Designing a nanobody against an Asgard zinc ribbon protein

A tryptophan at the start of a helix is the landmark of this site, with two tyrosines on a neighboring helix and the chain's C-terminal leucine nearby. The target is a zinc ribbon domain-containing protein from the Asgard group, possibly just one domain of it, and the binder is a 126-residue nanobody. Every structure and binding outcome here is computed, and none has been measured.

Target: MDCPVCGRPIIENGEYCKYHDEANSNLYSSYEEWKKALPISWIEYLIEVEERKETGKWVKELIEYFRTIKSL

Starting nanobody: QVQLVESGGGLVQAGGSLRLSCAASGRTLEIFAVGWFRQAPGKEREIVGAIYILMGSAYYADSVRGRVTISRDYAQNTVYLQMNSLKPEDTAVYYCAAISAYSTNTDFYEENFDYWGQGTQVTVSS

Structure prediction before any mutation:
């Protein structure tokens, strides 16, 4: 099975390749830290993270993918 | 707007299993998380568990840990609650609910869920 973001093989029992799986986990854990500092929605958080230069390419690719999916 | 409809409730014997479905329609990209709640007669509604839609990890209340699994199916816009080893005390109306991706209050407290289904009855006989 192929990663929906990049086409690499997905990890065992996962939905993404190892790179986008790690990016997904980091994105969510970082959101929990941001919420401690300010009242911020998930959508607002994704916009802020995507705009930052220091954000890695796999996280940016994952955010772009989230904008393209139309399912639950 | 997001609309949620539960299905799969019914009568089951103790020790049995049941899978509930929560079908989502509308602007489903705007869902951050889906939770399952239940309300037994004369009791307050309580969380059973919740799933982060994009991440896919789930939280489970201590009272059901090890007996339930929450999953999702993007193709069907559906979240499932699989319940095993059912007990009579699991008898309740089960609700699915969703937290908006635009919400700034995203902890899994009942008041933070923006959209609610109508509920489906689960009855576990001894």
């Amino acid at each position: 099975m192929d990663c929906p973001v990049c086409g690499r093989p997905i990890i065992e029992n996962g939905e993404y390749c190892k790179y986008h799986d790690e990016a997904n986990s980091n994105l969510y854990s970082s959101y929990e830290e941001w919420k401690k500092a300010l009242p911020i929605s998930w959508i607002e958080y994704l916009i802020e993270v995507e705009e930052r230069k220091e954000t890695g390419k796999w996280v940016k690719e994952l955010i772009e993918y989230f904008r393209t999916i139309k399912s639950l | 707007q997001v609309q949620l409809v539960e299905s799969g409730g019914g009568l089951v014997q103790a020790g049995g299993s049941l899978r509930l479905s929560c079908a989502a329609s509308g602007r489903t990209l705007e869902i951050f998380a889906v939770g399952w709640f239940r309300q037994a007669p004369g009791k307050e509604r309580e969380i059973v568990g919740a799933i982060y839609i994009l991440m896919g990890s789930a939280y489970y209340a201590d009272s059901v840990r090890g007996r339930v699994t929450i999953s999702r199916d993007y193709a069907q816009n559906t979240v499932y609650l699989q319940m095993n080893s059912l007990k009579p005390e699991d008898t309740a109306v089960y609700y699915c609910a969703a937290i908006s991706a635009y919400s700034t209050n995203t902890d899994f407290y009942e008041e933070n869920f923006d959209y609610w289904g109508q509920g489906t009855q689960v009855t576990v006989s001894s």

Numbering runs sequentially along each chain, not by an antibody scheme. Initially, the nanobody's CDR1 lies against the target's Tyr31, Trp42 and Leu72, and CDR2 reaches Tyr28, Phe66 and Leu72. CDR3 runs along target residues Pro39 to Ile43 and also meets Lys35. Mutations are always in the nanobody, and each mutant is built on and compared with the best design so far.

1. Met55→Gly/Tyr109→Asp increases predicted affinity. In CDR2, Met55 packed against the target's Tyr28 and made a backbone hydrogen bond to it, whereas glycine only grazes Glu15, Asn24 and Tyr28. Position 109 in CDR3 has no steady contact either way. The nanobody's Ala101 gains the target's Trp42, but Ala24, Ile31 and Ile53 lose its Leu72. These contacts do not explain the gain, and both mutations are carried forward.

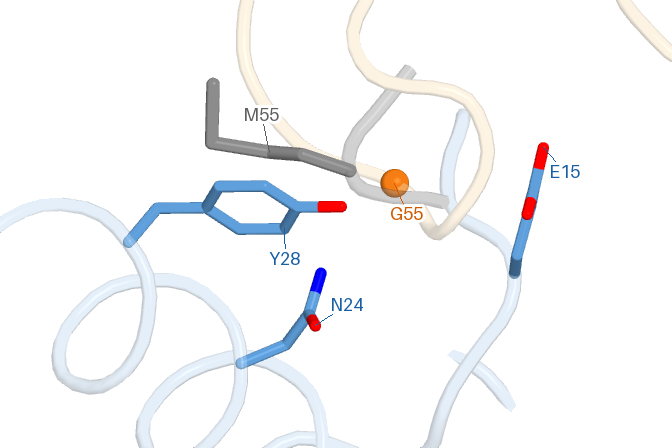
Met55→Gly near the target's Glu15, Asn24 and Tyr28, with the old side chain gray, the new one orange and target residues blue. Each close-up shows one of several predicted models, with close polar atoms joined by dashes; the text follows the consensus of the predictions, so the two can differ.

2. With Ala101→Val in CDR3, predicted affinity falls. Both residues pack on the target's Trp42 and Ile43 and hydrogen-bond to them backbone to backbone. The nanobody even adds contacts elsewhere, to the target's Tyr31, Glu32 and Lys70, so the cause is unclear. Alanine stays.

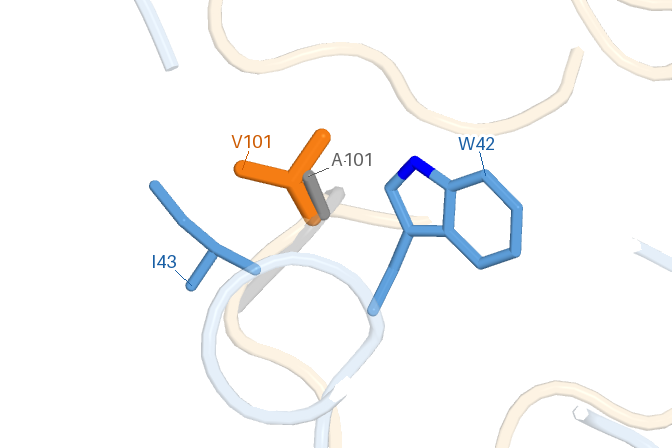
Ala101→Val beside the target's Trp42 and Ile43.

3. Leu29→Glu/Tyr52→Ile/Leu54→Gly has a positive predicted effect. In CDR1, Leu29 only brushed the target, while glutamate packs against its Lys70, a suitable partner for an acid. In CDR2, Ile52 keeps the tyrosine's packing on the target's Tyr28. Gly54 retains a backbone hydrogen bond to Asn24 but gives up one to Tyr16, along with packing on Phe66. The nanobody's Ala24 and Ile31 regain the target's Leu72, and its Asp107 no longer sits close to the like-charged Glu32. All three mutations are kept, though their contributions cannot be separated.

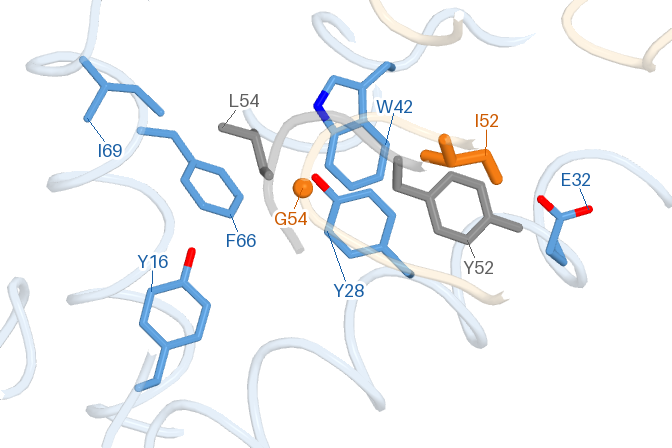
Leu54→Gly and Tyr52→Ile with the target's Tyr16, Tyr28, Glu32, Trp42, Phe66 and Ile69.

4. Ile31→Pro/Ser103→Gly is expected to reduce affinity sharply. Ile31 in CDR1 packed on the target's Leu72, while Ser103 in CDR3 lightly touched Tyr31 and Ile40 through Trp42. The mutant cannot be placed reliably on the target. Proline restricts a backbone and glycine loosens it, so either could upset its loop, and neither is kept.

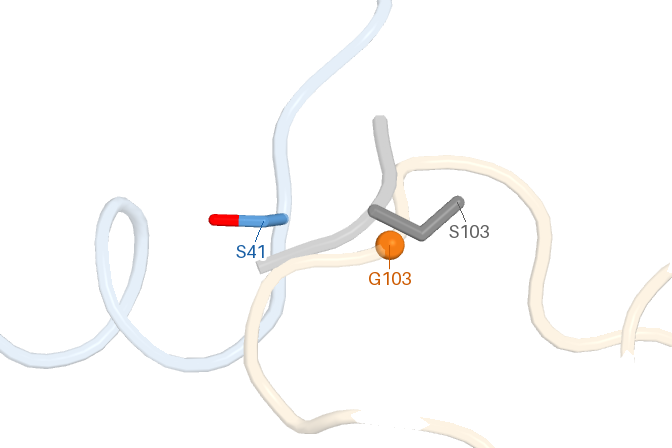
Ser103→Gly next to the target's Ser41.

5. Predicted affinity drops steeply with Gly54→Ser. Glycine made a backbone hydrogen bond to the target's Asn24, and with serine no convincing complex emerges. That so small an addition costs so much suggests that CDR2 now relies on a backbone shape that glycine adopts most easily. Glycine remains.

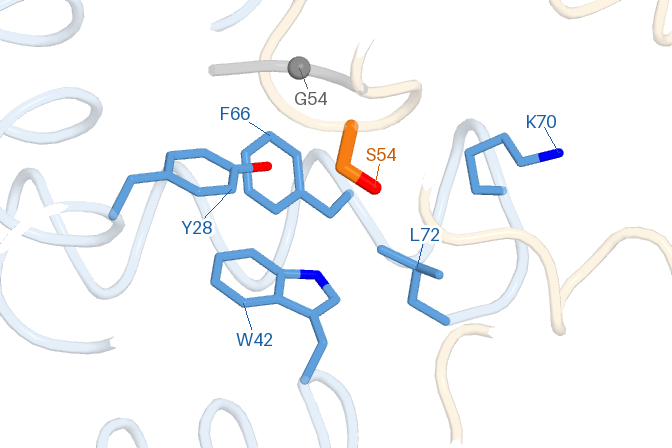
Gly54→Ser amid the target's Tyr28, Trp42, Phe66, Lys70 and Leu72.

6. For Gly54→Tyr, the predicted effect is strongly negative. The ring finds room against the target's Trp42, Phe66 and Ile69, and the backbone hydrogen bond moves from Asn24 to Tyr16. However, the nanobody's Ile53 and Arg72 lose their hydrogen bonds to the target's Tyr28 and Leu72, respectively, and Ala101 leaves Trp42. Filling this hydrophobic patch apparently displaces more valuable contacts, and the mutation is dropped.

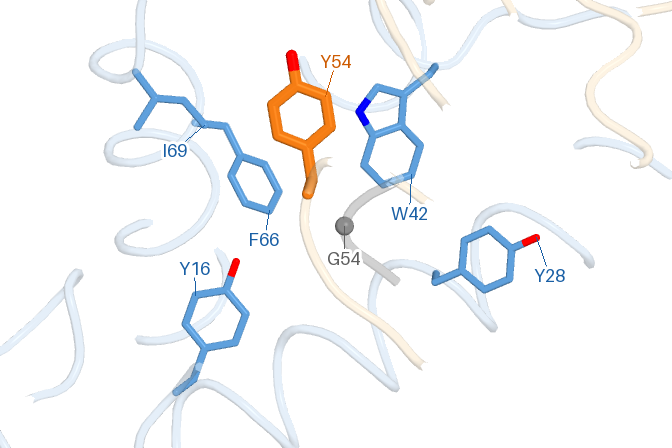
Gly54→Tyr with the target's Tyr16, Tyr28, Trp42, Phe66 and Ile69.

7. Glu29→Asp/Gly54→Leu/Gly55→Phe decreases predicted affinity. The shorter Asp29 loses the target's Lys70 and only skims Ser71. Leu54 keeps the bond to Asn24 and packs on Trp42 and Phe66, while Phe55 settles against Ser25 and Tyr28. The nanobody's Ile53 and Arg72 lose the same hydrogen bonds as with Tyr54, hinting that bulk in CDR2 shifts the fit, although the shorter acid may also contribute. None of the three is retained.

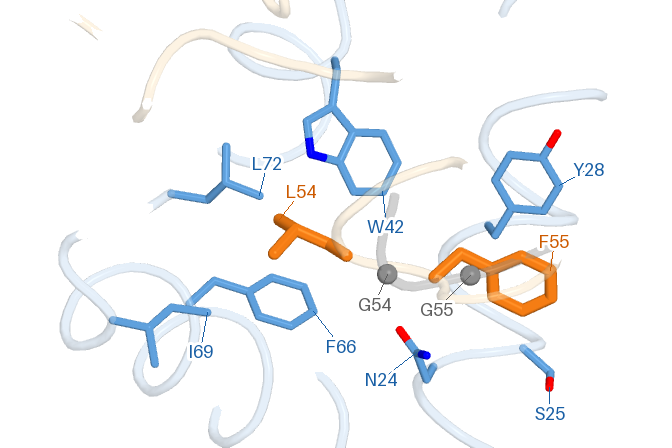
Gly54→Leu and Gly55→Phe with the target's Asn24, Ser25, Tyr28, Trp42, Phe66, Ile69 and Leu72.

8. Tyr102→Lys leaves predicted affinity about the same. Both CDR3 residues pack on the target's Ile43, and the nanobody's Tyr74 adds a backbone hydrogen bond to Ser71. Lysine's hydrocarbon stem can probably stand in for the ring. With nothing gained overall, tyrosine stays.

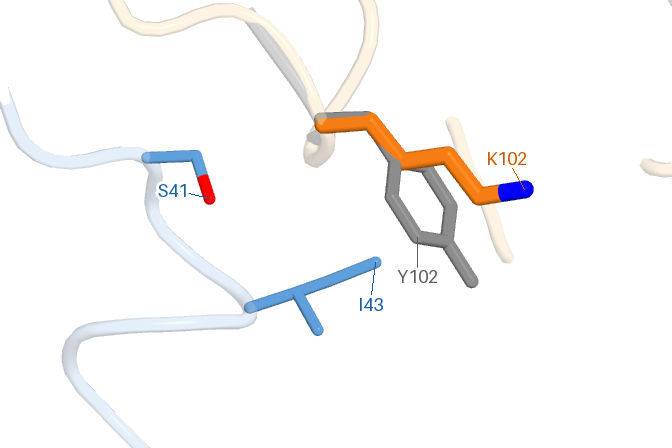
Tyr102→Lys beside the target's Ser41 and Ile43.

9. Ala101→Val is tried again, and predicted affinity rises. Backbone bonding and packing with the target's Trp42 and Ile43 persist. The nanobody's Asn77 takes over from its Arg72 in packing on the target's Leu72, and Thr104 loses its packing on Ile40. The background differs from that of mutant 2 only at positions 29, 52 and 54, so valine's value seems to depend on how the other loops sit, though the contacts do not show why. Valine is carried forward.

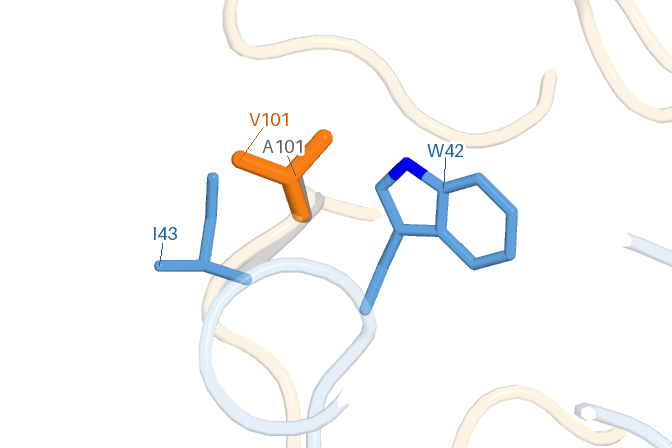
Ala101→Val against the target's Trp42 and Ile43.

10. Phe32→Pro has a large negative predicted effect. This CDR1 ring packed on the target's Tyr31 and Trp42, and the mutant has no dependable binding mode. Proline likely cannot span the two aromatic residues and may distort the loop as well. Phenylalanine is retained.

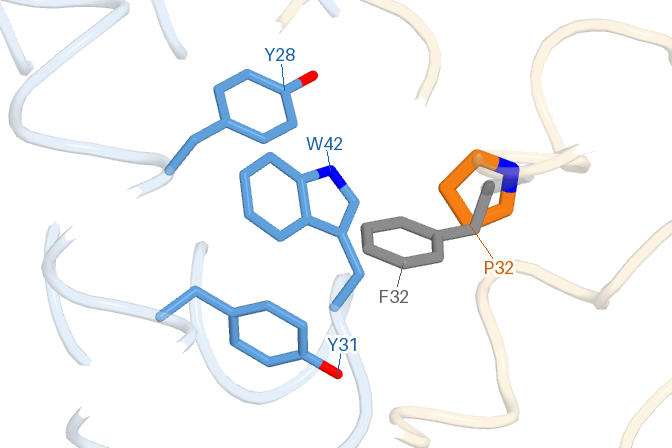
Phe32→Pro laid onto the earlier design's pose, with the target's Tyr28, Tyr31 and Trp42.

11. Thr28→Val is expected to enhance affinity. The CDR1 threonine only brushed the target's Lys70, Ser71 and Leu72, whereas valine packs on Ser71. The framework's Tyr74 also gains packing and a hydrogen bond with the target's Glu15. Replacing a hydroxyl with a methyl preserves the shape and plausibly lets the side chain sit closer without the cost of shedding water. This becomes the best design so far.

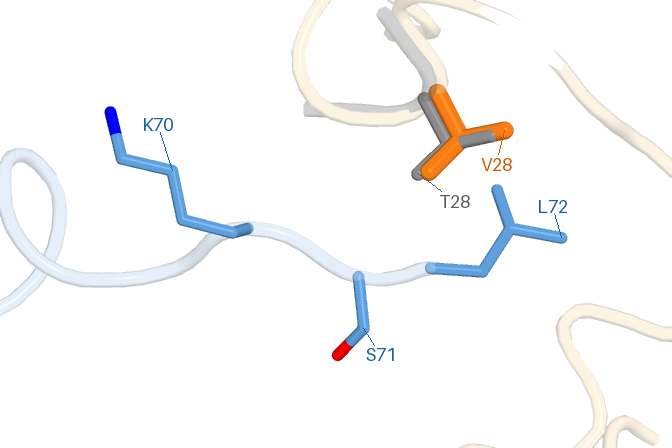
Thr28→Val near the target's Lys70, Ser71 and Leu72.

12. With Ile53→Ala, predicted affinity falls a long way. The CDR2 isoleucine packed on the target's Leu72 and made a backbone hydrogen bond to Tyr28. Alanine hardly reaches Leu72, and the bond disappears too, suggesting that the side chain's packing holds the backbone in position. Isoleucine stays.

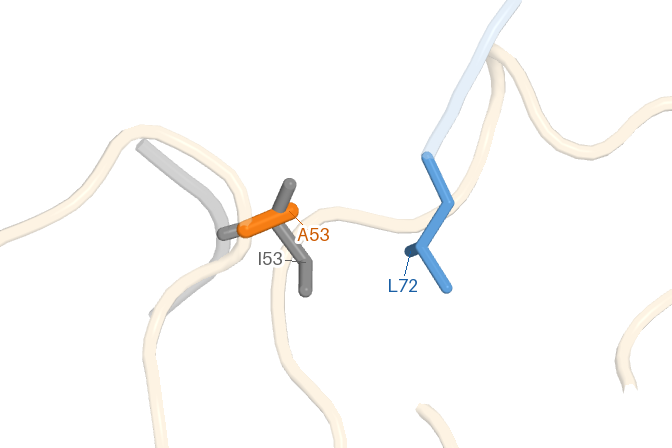
Ile53→Ala beside the target's Leu72.

13. Val101→Arg greatly decreases predicted affinity. Valine combined packing and backbone bonding with the target's Trp42 and Ile43, but the arginine mutant finds no reliable pose. A long, charged side chain is probably a poor fit for this close, nonpolar contact, and it is rejected.

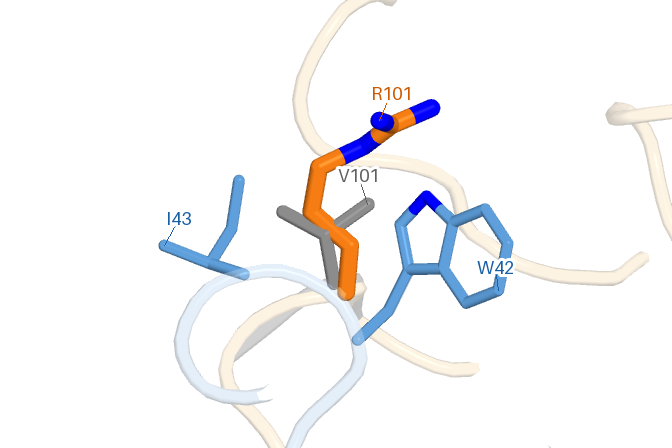
Val101→Arg laid onto the earlier design's pose, with the target's Trp42 and Ile43.

14. The predicted effect of Phe32→Leu/Gly55→Asn is strongly negative. Leu32 still packs on the target's Trp42 but loses Tyr31, while Asn55 packs on Tyr28, which glycine only grazed. The nanobody's Val28, Ile31 and Ile53 also lose contacts with the target's Ser71, Leu72 and Tyr28, respectively. Either the missing ring or the added CDR2 bulk could be responsible, and both mutations are discarded.

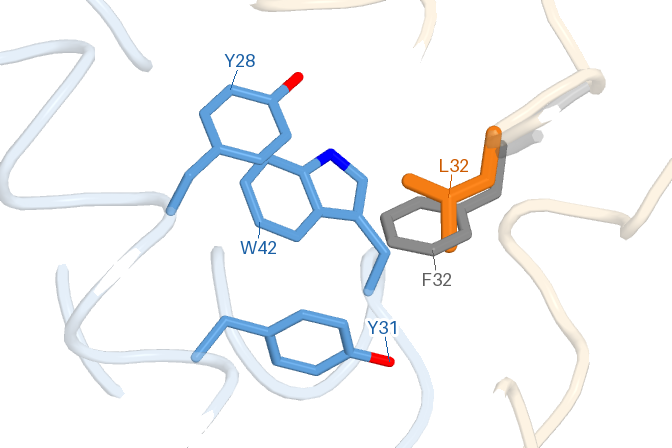
Phe32→Leu with the target's Tyr28, Tyr31 and Trp42.

15. Val28→Trp/Ser103→Ile brings a steep fall in predicted affinity. Trp28 loses valine's packing on the target's Ser71 and finds no steady partner, while Ile103, like serine, only skims Ile40 through Trp42. The nanobody's Phe32 gains the target's Tyr28, but Ile53 loses its bond to that residue, and both Ile31 and Ile53 leave Leu72. The extra bulk seems to unsettle the interface without making useful contacts, so neither mutation is kept.

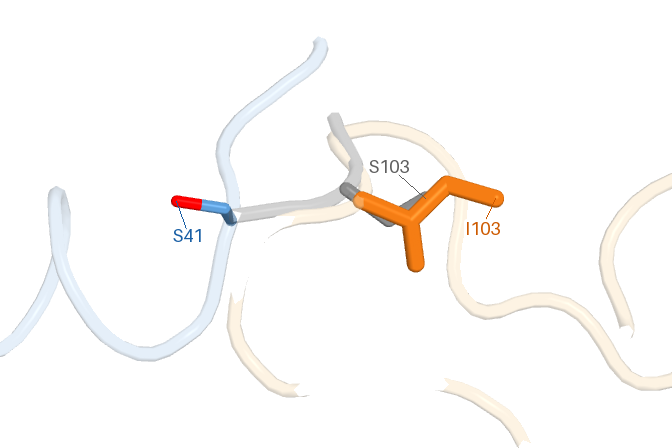
Ser103→Ile next to the target's Ser41.

16. Thr106→Glu is expected to reduce affinity severely. The CDR3 threonine hydrogen-bonded to the target's Tyr31 and Lys35, and the mutant cannot be positioned with confidence. An acid might seem to suit Lys35, but the nanobody's Asp107 already pairs with it, and glutamate may be too long to reproduce threonine's bonds. Threonine remains.

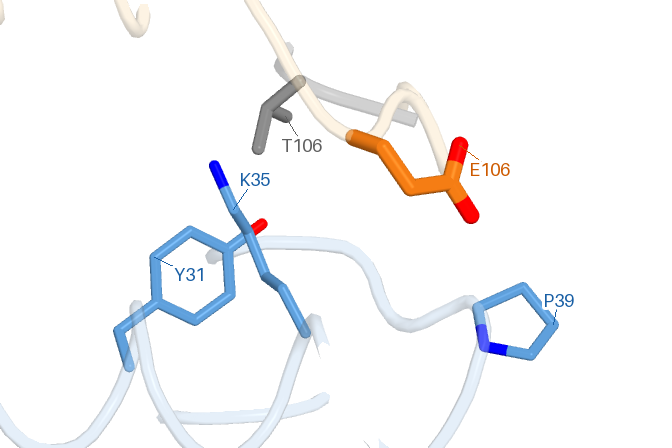
Thr106→Glu laid onto the earlier design's pose, with the target's Tyr31, Lys35 and Pro39.

17. With Phe32→Leu/Ser103→Gly/Thr106→Asn, predicted affinity decreases sharply, and no trustworthy complex forms. The mutations replace the ring that packed on the target's Tyr31 and Trp42, the serine skimming Ile40 through Trp42, and the threonine bonded to Tyr31 and Lys35. Altering two partners of Tyr31 at once may be too much, but no single mutation can be blamed, and none is kept.

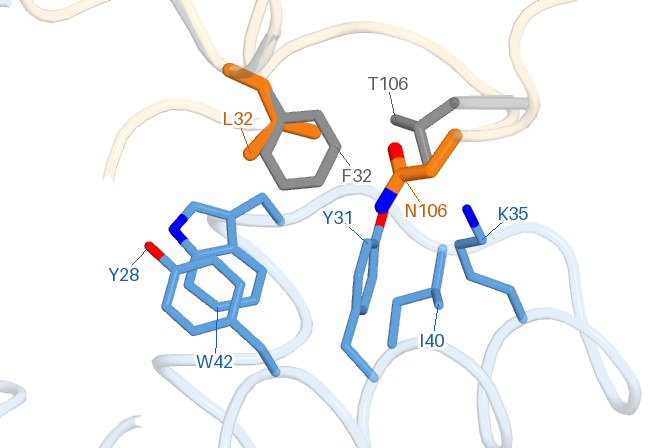
Phe32→Leu and Thr106→Asn laid onto the earlier design's pose, with the target's Tyr28, Tyr31, Lys35, Ile40 and Trp42.

The best design overall is mutant 11, which carries Thr28→Val/Leu29→Glu/Tyr52→Ile/Leu54→Gly/Met55→Gly/Ala101→Val/Tyr109→Asp. Its predicted affinity is far above that of the starting nanobody, and its interface is modelled with confidence.

Final nanobody: QVQLVESGGGLVQAGGSLRLSCAASGRVEEIFAVGWFRQAPGKEREIVGAIIIGGGSAYYADSVRGRVTISRDYAQNTVYLQMNSLKPEDTAVYYCAAISVYSTNTDFDEENFDYWGQGTQVTVSS

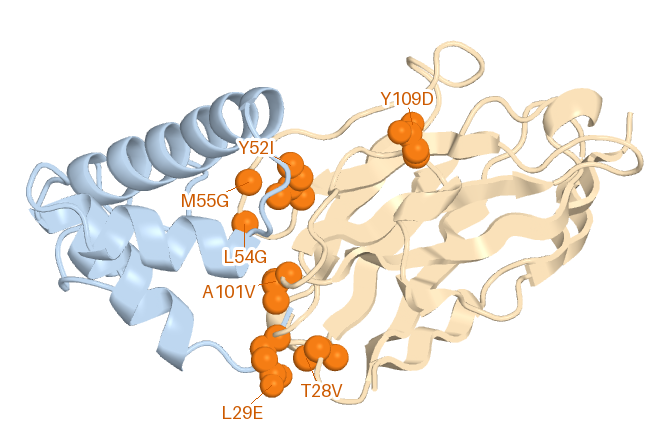
The whole final complex, with the target pale blue, the binder pale orange and the side chains that differ from the start as orange spheres.

Around the target's Trp42, the predictions favor an aromatic ring at binder position 32, which also reaches Tyr31, and a small hydrophobic residue at 101, whose backbone pairs with Trp42 and Ile43. Valine is preferred there only in the later background, while position 102 accepts tyrosine or lysine. Along the target's C-terminal tail, they favor the binder's Ile31 and Ile53 on Leu72, a compact Val28 on Ser71 and Glu29 beside Lys70. CDR2 does best with Ile52 on the target's Tyr28 and glycines at 54 and 55, although only Gly54 and Ile53 were tested singly in that loop. The polar contacts to preserve are the binder's Thr106 with the target's Tyr31 and Lys35, Asp107 with Lys35, and the framework's Arg72 and Tyr74 with Glu15.

The predictions argue against adding a side chain at binder position 54, shortening 53, or placing proline at 32, arginine at 101 or glutamate at 106. Extra packing is not expected to pay when it disturbs the contacts with the target's Leu72 or the backbone hydrogen bond to its Tyr28.